# Fitting a helical minibinder to chloroplast IF-1

How can two helices cover a surface where oily side chains lie among charged groups, amides and exposed backbone? Burying nonpolar surface is generally favorable, but every polar group taken out of water needs a new partner. This is the problem posed by a patch of strands and loops on the target, chloroplastic translation initiation factor IF-1.

Target sequence: MQEVVFLPLFITHNLSNGKFRVKLENGVQVIAHLSGKIRQNRIKIVVGDKVTVELSPYDLTKGRIVYRHREI

Starting minibinder, 89 residues: MSGSERRRRARLIALMLETLRQFYELKRRARRAVGDDPEDQRRVSRSFARLLAFNFRLFNKLNGGDLRFVLPAVARQAARYEAREAAEQ

Modelled complex:
Amino acid sequence: MQEVVFLPLFITHNLSNGKFRVKLENGVQVIAHLSGKIRQNRIKIVVGDKVTVELSPYDLTKGRIVYRHREI
Amino acid sequence: MSGSERRRRARLIALMLETLRQFYELKRRARRAVGDDPEDQRRVSRSFARLLAFNFRLFNKLNGGDLRFVLPAVARQAARYEAREAAEQ
């Protein structure tokens, strides 16, 4: 409920253990991890994928990947 | 300093200022998400400060390691954003 959503974000690096670096077109970067729903649905995330990330206002440096977009 | 290097510096300053605008838009959204509790507002501000530091460090590393030349322009613009926030109380 207290989450901030960014669109669009692109995966730039796989950091292992379900963590990814994601980037806006303008260069803002955060570290994001896979949400439980992404893991439950076995959605693969690779560099270049476009994703929706939820950020906590209390830690804007870390996010949760909640959706992978199928189109560019 | 060469004309080529002057143009590179100008482009990086412009990129950092646009990036700063996006950071402050994110801060605004985060401040609205937590409501009016002063402690929550302080937590957002600390979280925002960490985001700025992380991104500058990373951007600096990715661009040759010496982007200190952008700091005066960035600091001036950040002060303007901060002043606007204070006036809005």
């Amino acid at each position: 409920m207290q989450e901030v959503v960014f669109l669009p974000l692109f995966i730039t690096h796989n950091l292992s253990n379900g963590k990814f670096r994601v980037k806006l077109e303008n260069g803002v970067q955060v570290i994001a991890h896979l949400s439980g729903k992404i893991r439950q649905n076995r959605i693969k995330i690779v560099v270049g994928d476009k994703v929706t990330v939820e950020l906590s206002p209390y830690d804007l440096t870390k996010g949760r990947i909640v959706y992978r977009h199928r189109e560019i | 300093m060469s004309g080529s290097e002057r143009r590179r510096r100008a482009r990086l300053i412009a990129l950092m200022l646009e990036t700063l605008r996006q950071f402050y838009e994110l801060k605004r959204r985060a401040r609205r998400a937590v409501g009016d509790d002063p402690e929550d507002q302080r937590r957002v501000s600390r979280s925002f400060a960490r985001l700025l530091a992380f991104n500058f460090r990373l951007f600096n590393k990715l661009n040759g390691g010496d982007l200190r030349f952008v700091l005066p322009a960035v600091a001036r613009q950040a002060a303007r954003y901060e002043a606007r926030e204070a006036a809005e109380q």

All structures and binding outcomes here are computed estimates, and none has been measured. Each candidate makes one swap in the best design so far and is compared with it.

## Around the target's Val28 and Leu60

What does Leu26→Phe, in binder helix 1, do to the starting design?

Result: The swap is strongly disfavored by the calculation. Binder Leu26 rests against target Phe6 and Leu60, whereas the phenylalanine candidate cannot be placed reliably on the target. Both side chains are nonpolar, so the likely difficulty is the size and rigidity of the ring. Leucine stays.

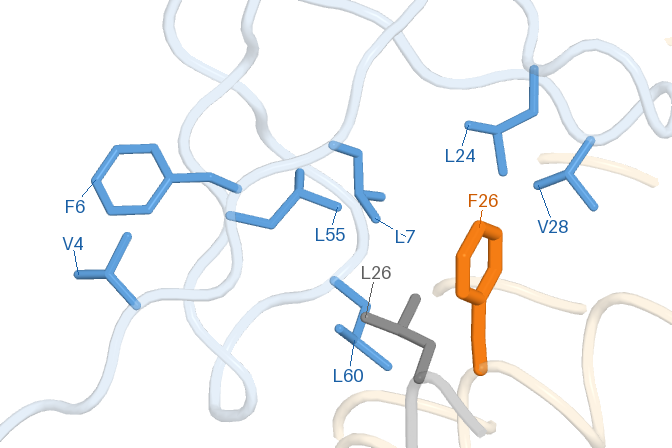
Leu26→Phe, with the old side chain in gray, the new one in orange and target residues, including Phe6, Val28 and Leu60, in blue. Here and below, any dashes link polar atoms that lie close in one sampled model; the text goes by what most predictions agree on, which may be fewer bonds.

How does the opposite exchange, Phe23→Leu, fare one turn earlier on that helix?

Result: This candidate scores far above the start and becomes the best design so far. Either side chain meets target Val28, but the neighbors shift. Binder Thr19 reaches target Gly27, and binder Gln22 leaves target Asn26 to touch Leu24 and hydrogen-bond to the Val28 backbone. Binder Leu26 loses target Phe6, and binder Arg29 loses its bond to the target's Val5 backbone. The smaller leucine may let the helix settle more comfortably against the strands.

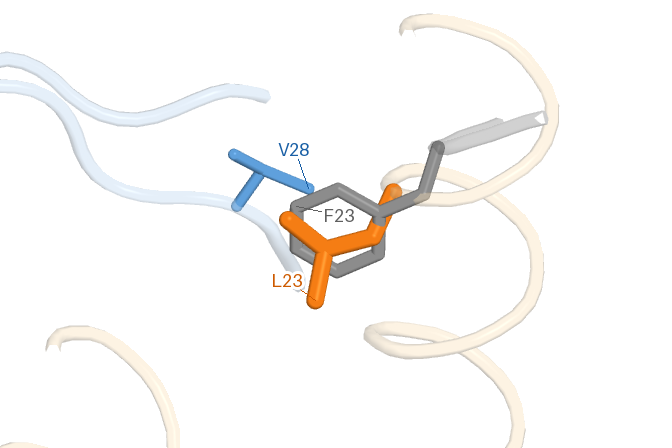
Phe23→Leu beside target Val28.

With Leu23 carried forward, what follows from Phe48→Asp in helix 2?

Result: It is predicted to impair binding severely and is dropped. Binder Phe48 only grazes target Leu60, yet aspartate leaves no dependable model of the complex. So slight a contact hardly explains the loss; a charge near nonpolar surface, or a disturbance of the binder's own fold, might.

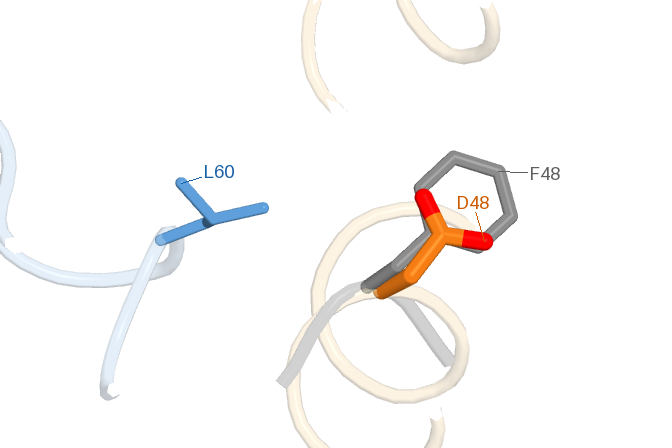
Phe48→Asp beside target Leu60.

What happens when Leu51→Lys puts a positive charge on helix 2?

Result: The candidate comes out far behind in the prediction. Binder Leu51 lightly brushes target Val28, Gln29, Val30, Leu60 and Thr61, and with lysine no convincing arrangement emerges. These largely nonpolar surroundings probably cannot compensate a charge for the water it loses.

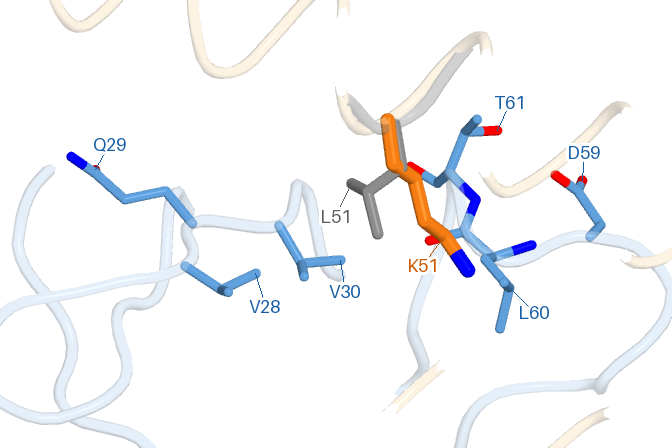
Leu51→Lys laid onto the earlier design's pose, among target residues including Val28, Val30, Leu60 and Thr61.

How does Leu26→Met, a flexible replacement in helix 1, compare?

Result: The swap is predicted to be harmless but no help, so it is not kept. In the best design so far, binder Leu26 nestles among target Val5, Leu7, Leu55 and Leu60. Methionine meets target Leu24 and Val28 instead, while binder Gln22 returns to target Asn26 and gives up its backbone bond. A pliable nonpolar chain apparently finds an alternative fit that the ring could not.

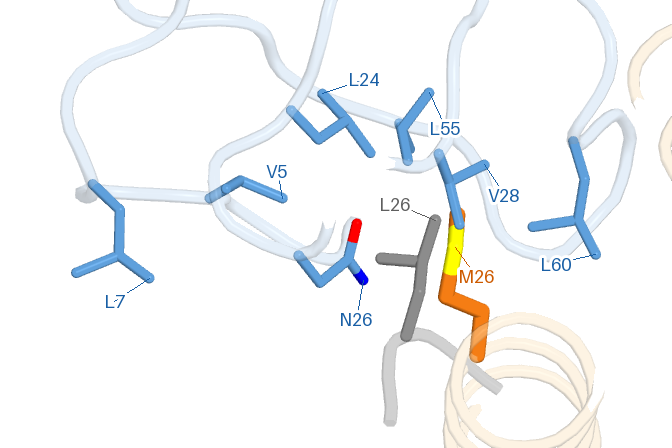
Leu26→Met with target Val5, Leu7, Leu24, Val28, Leu55 and Leu60.

What is the effect of Thr19→Leu, earlier in helix 1?

Result: It scores far below the best design so far. Both residues contact target Gly27 and Val28, but with leucine, binder Gln22 loses target Leu24 and its bond to the Val28 backbone, and binder Leu26 loses target Val5. Extra bulk may displace the helix. Similar Gln22 changes were tolerated in the methionine candidate, however, so the contacts are an incomplete explanation.

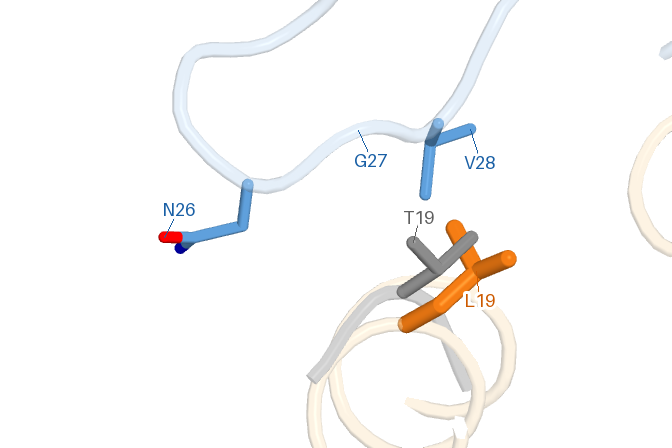
Thr19→Leu opposite target Asn26, Gly27 and Val28.

## The target's Pro57–Thr61 loop and first strand

Where does Asp40→Tyr, an acid-to-aromatic swap in helix 2, leave the design?

Result: The calculation disfavors it, and aspartate remains. Tyrosine lies against target Tyr58 just as aspartate does, adding no partner. Meanwhile binder Leu26 loses target Leu7, and binder Arg29 loses a hydrogen bond to the target's Phe6 backbone. Accommodating the ring may cost contacts along the other helix.

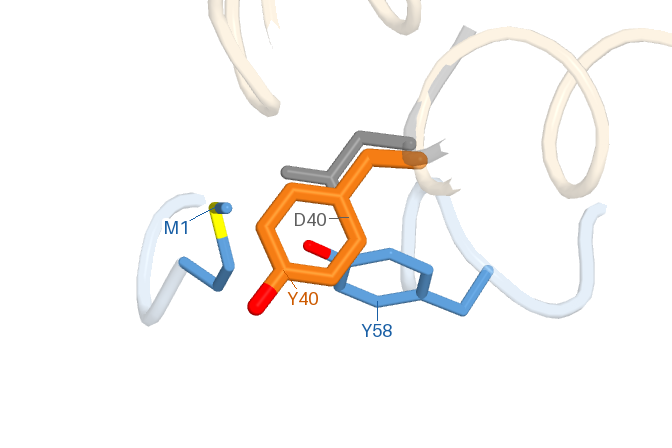
Asp40→Tyr with target Met1 and Tyr58.

How does helix 2 respond to a neutral amide, Leu51→Gln?

Result: This swap is predicted to be very harmful. Glutamine replaces leucine's light contacts with a hydrogen bond to the target's Leu60 backbone, and binder Leu26 slides from target Val5 and Leu7 to Val4 and Phe6. The new bond presumably fails to repay the cost of burying an amide.

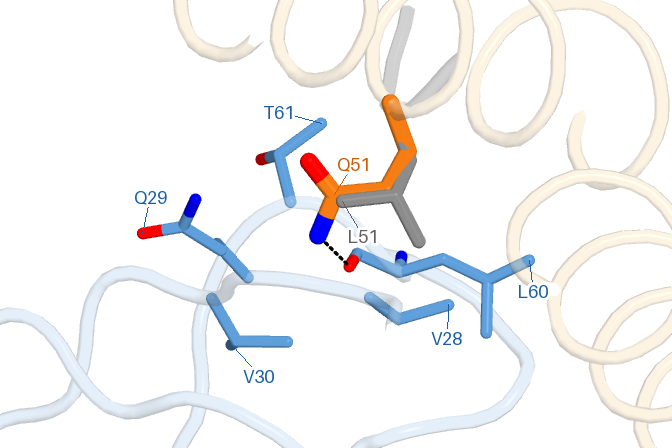
Leu51→Gln among target Val28, Gln29, Val30, Leu60 and Thr61.

What comes of Arg29→Lys, which exchanges positive side chains in helix 1?

Result: The two designs score about level, and arginine is retained. Lysine keeps the contact with target Val5 but lacks the bond to the Phe6 backbone. Elsewhere, binder Ser47 gains contact with target Tyr58 and a bond to the Pro57 backbone. Either arginine's bond matters little or such gains offset it.

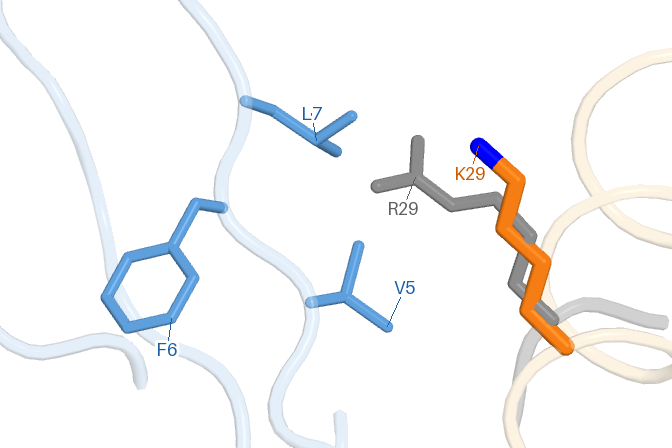
Arg29→Lys alongside target Val5, Phe6 and Leu7.

What does a short acid do in helix 2, as in Leu51→Asp?

Result: The calculation puts it far below the best design so far. Leucine's loose fit between target Val28 and Leu60 gives way to an uncertain placement of the binder. Taken with lysine and glutamine, this suggests that the position needs nonpolar character even though its contacts are light.

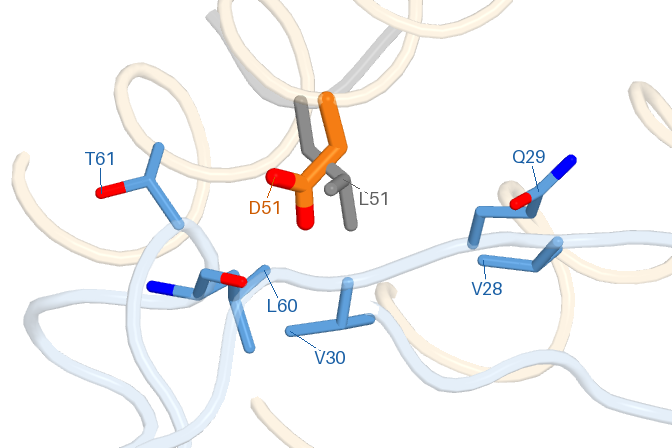
Leu51→Asp laid onto the earlier design's pose, with target Val28, Gln29, Val30, Leu60 and Thr61.

How does Ala30→Tyr in helix 1 turn out?

Result: It is predicted to impair binding greatly. The methyl group of binder Ala30 sits against target Pro57 and Leu60, and the tyrosine candidate has no trustworthy bound structure. The helix probably passes too close to the loop to admit a large ring.

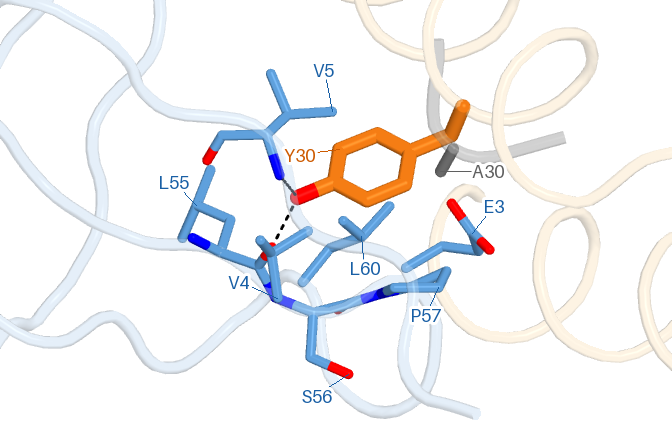
Ala30→Tyr with target residues including Val5, Leu55, Pro57 and Leu60.

## Along the face of binder helix 2

What happens with Phe54→Glu, which trades a ring for an acid?

Result: The candidate comes out behind in the prediction. Binder Phe54 covers target Gln29 and Ile31, while glutamate finds no lasting partner. Losing nonpolar cover over the isoleucine is a plausible cause.

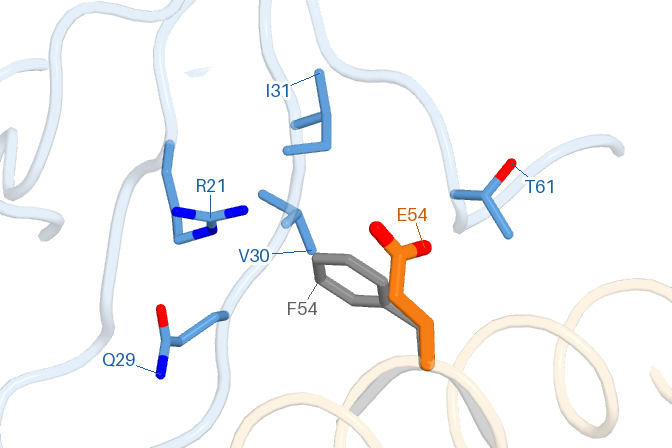
Phe54→Glu with target residues including Arg21, Gln29 and Ile31.

How does the calculation treat Ser47→Lys?

Result: It is heavily disfavored. Binder Ser47 tucks against target Leu60 and hydrogen-bonds to its backbone; with lysine, the binder's position becomes unclear. A long, charged chain probably cannot fit where a small hydroxyl does, although this swap does not separate size, charge and the lost bond.

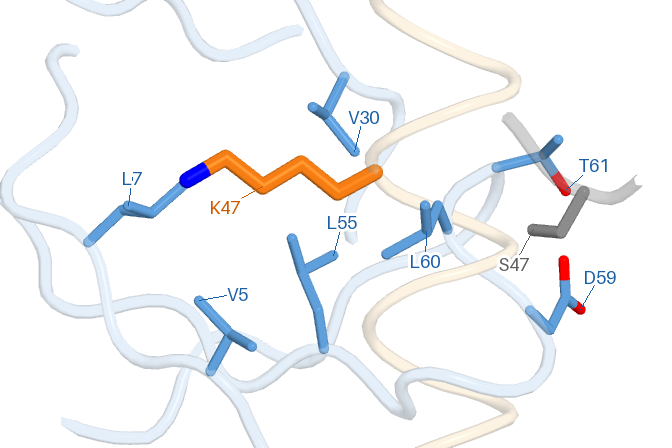
Ser47→Lys laid onto the earlier design's pose, near target residues including Asp59, Leu60 and Thr61.

What if Asn55→Leu replaces an amide with a hydrocarbon of similar size?

Result: The swap is predicted to be highly harmful. Binder Asn55 touches target Val28 and Gln29 and hydrogen-bonds to the Gln29 backbone. Leucine cannot make that bond, and no reliable complex is obtained. It may leave a polar backbone group covered but unpaired.

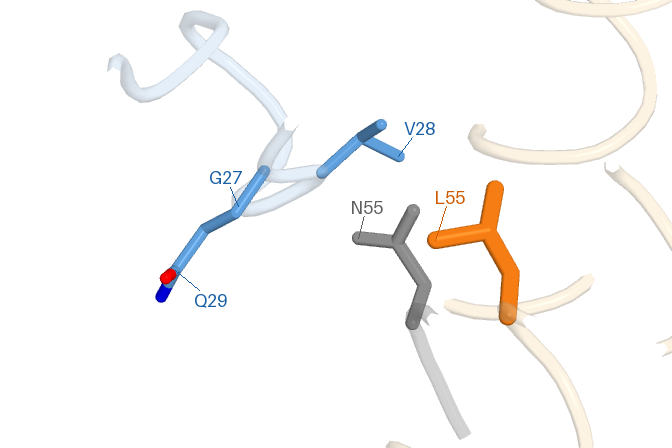
Asn55→Leu opposite target Gly27, Val28 and Gln29.

Farther along the helix, what does Leu62→Glu do?

Result: It is predicted to improve binding and joins Leu23 in the best design so far. Leucine makes only glancing contact with target Gln29, whereas glutamate hydrogen-bonds to it. At this edge of the interface, a carboxylate can plausibly accept a bond from the amide while staying partly in water.

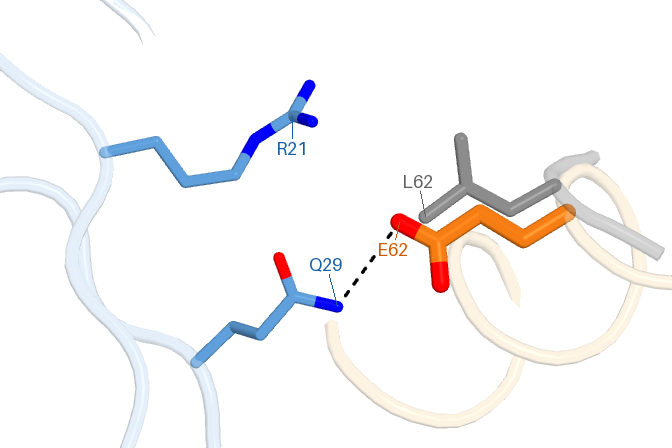
Leu62→Glu with target Arg21 and Gln29.

## The target's N-terminal segment and the neighboring loop

With Glu62 in place, how does Arg29→Leu in helix 1 compare?

Result: The prediction is essentially unchanged, so arginine stays. Leucine still leans on target Val5 but cannot bond to the Phe6 backbone. Binder Thr19 loses target Gly27, and binder Arg50 gains a bond to the target's Tyr58 backbone. Arginine, lysine and leucine all offer Val5 a hydrocarbon stretch, which may be all this position needs.

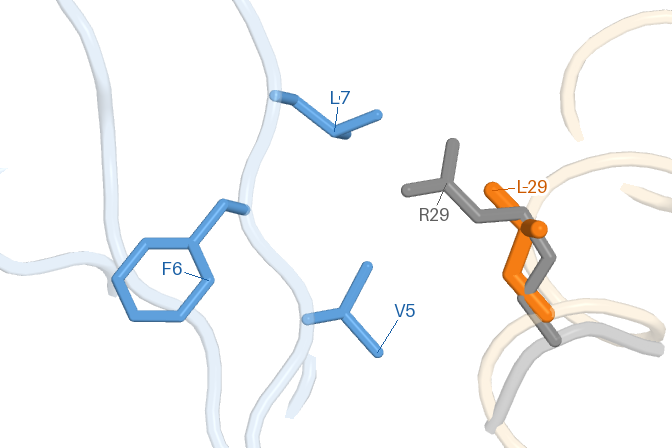
Arg29→Leu alongside target Val5, Phe6 and Leu7.

What follows when Phe48→Ala shortens a helix 2 side chain to a methyl group?

Result: The swap is predicted to be harmless and, offering no gain, is not carried forward. Either residue only skims target Leu60. Nearby contacts reshuffle: for example, binder Leu51 gains target Val28 as binder Leu23 loses it. The ring seems dispensable, so the earlier penalty here probably arises from aspartate itself.

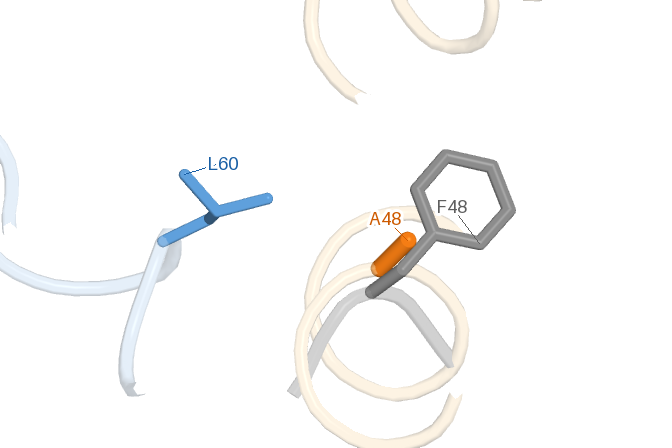
Phe48→Ala beside target Leu60.

What is the effect of reversing a charge in helix 2 with Asp40→Lys?

Result: This candidate comes out ahead in the prediction and is kept. Lysine preserves the contact with target Tyr58 and adds a salt bridge to target Glu3. Binder Val34 also reaches Glu3, and binder Arg50 bonds to the target's Tyr58 backbone. The likely advantage is a complementary charge, which neither aspartate nor tyrosine supplies.

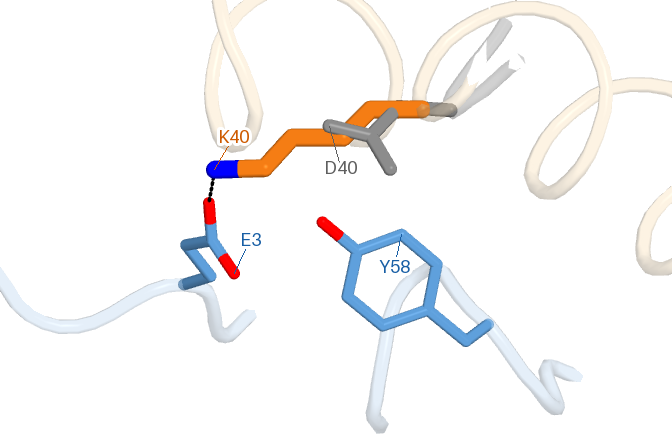
Asp40→Lys with target Glu3 and Tyr58.

## The whole interface

The best design overall carries Phe23→Leu/Asp40→Lys/Leu62→Glu. It scores far above the start, and its interface is predicted with confidence.

Final sequence: MSGSERRRRARLIALMLETLRQLYELKRRARRAVGDDPEKQRRVSRSFARLLAFNFRLFNKENGGDLRFVLPAVARQAARYEAREAAEQ

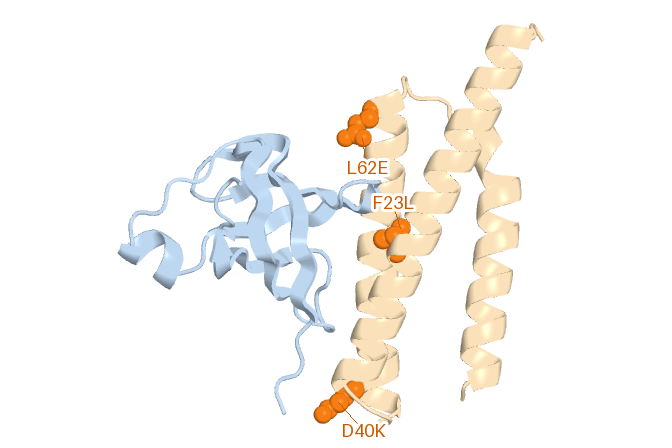
The final complex, with the target in pale blue, the binder in pale orange and the side chains that differ from the start as orange spheres.

The predictions favor a nonpolar center built from modestly sized side chains. On the binder, that means leucine over phenylalanine at 23, against target Val28, and, around target Leu60, leucine or methionine at 26, alanine at 30 and leucine at 51. Binder Phe54 extends this cover to target Ile31.

They also favor polar groups with well-placed partners. Binder Ser47 and Asn55 hydrogen-bond to the target backbone, as does Gln22, which is not itself varied. At the edges, binder Lys40 pairs with target Glu3, and binder Glu62 with target Gln29. Binder position 29 is more forgiving, accepting arginine, lysine or leucine, and 48 accepts phenylalanine or alanine.

The choices predicted to impair binding are aromatic rings at binder positions 26, 30 and 40, leucine in place of Thr19 or Asn55, lysine at 47, acids at 48 or 54, and polar or charged side chains at 51.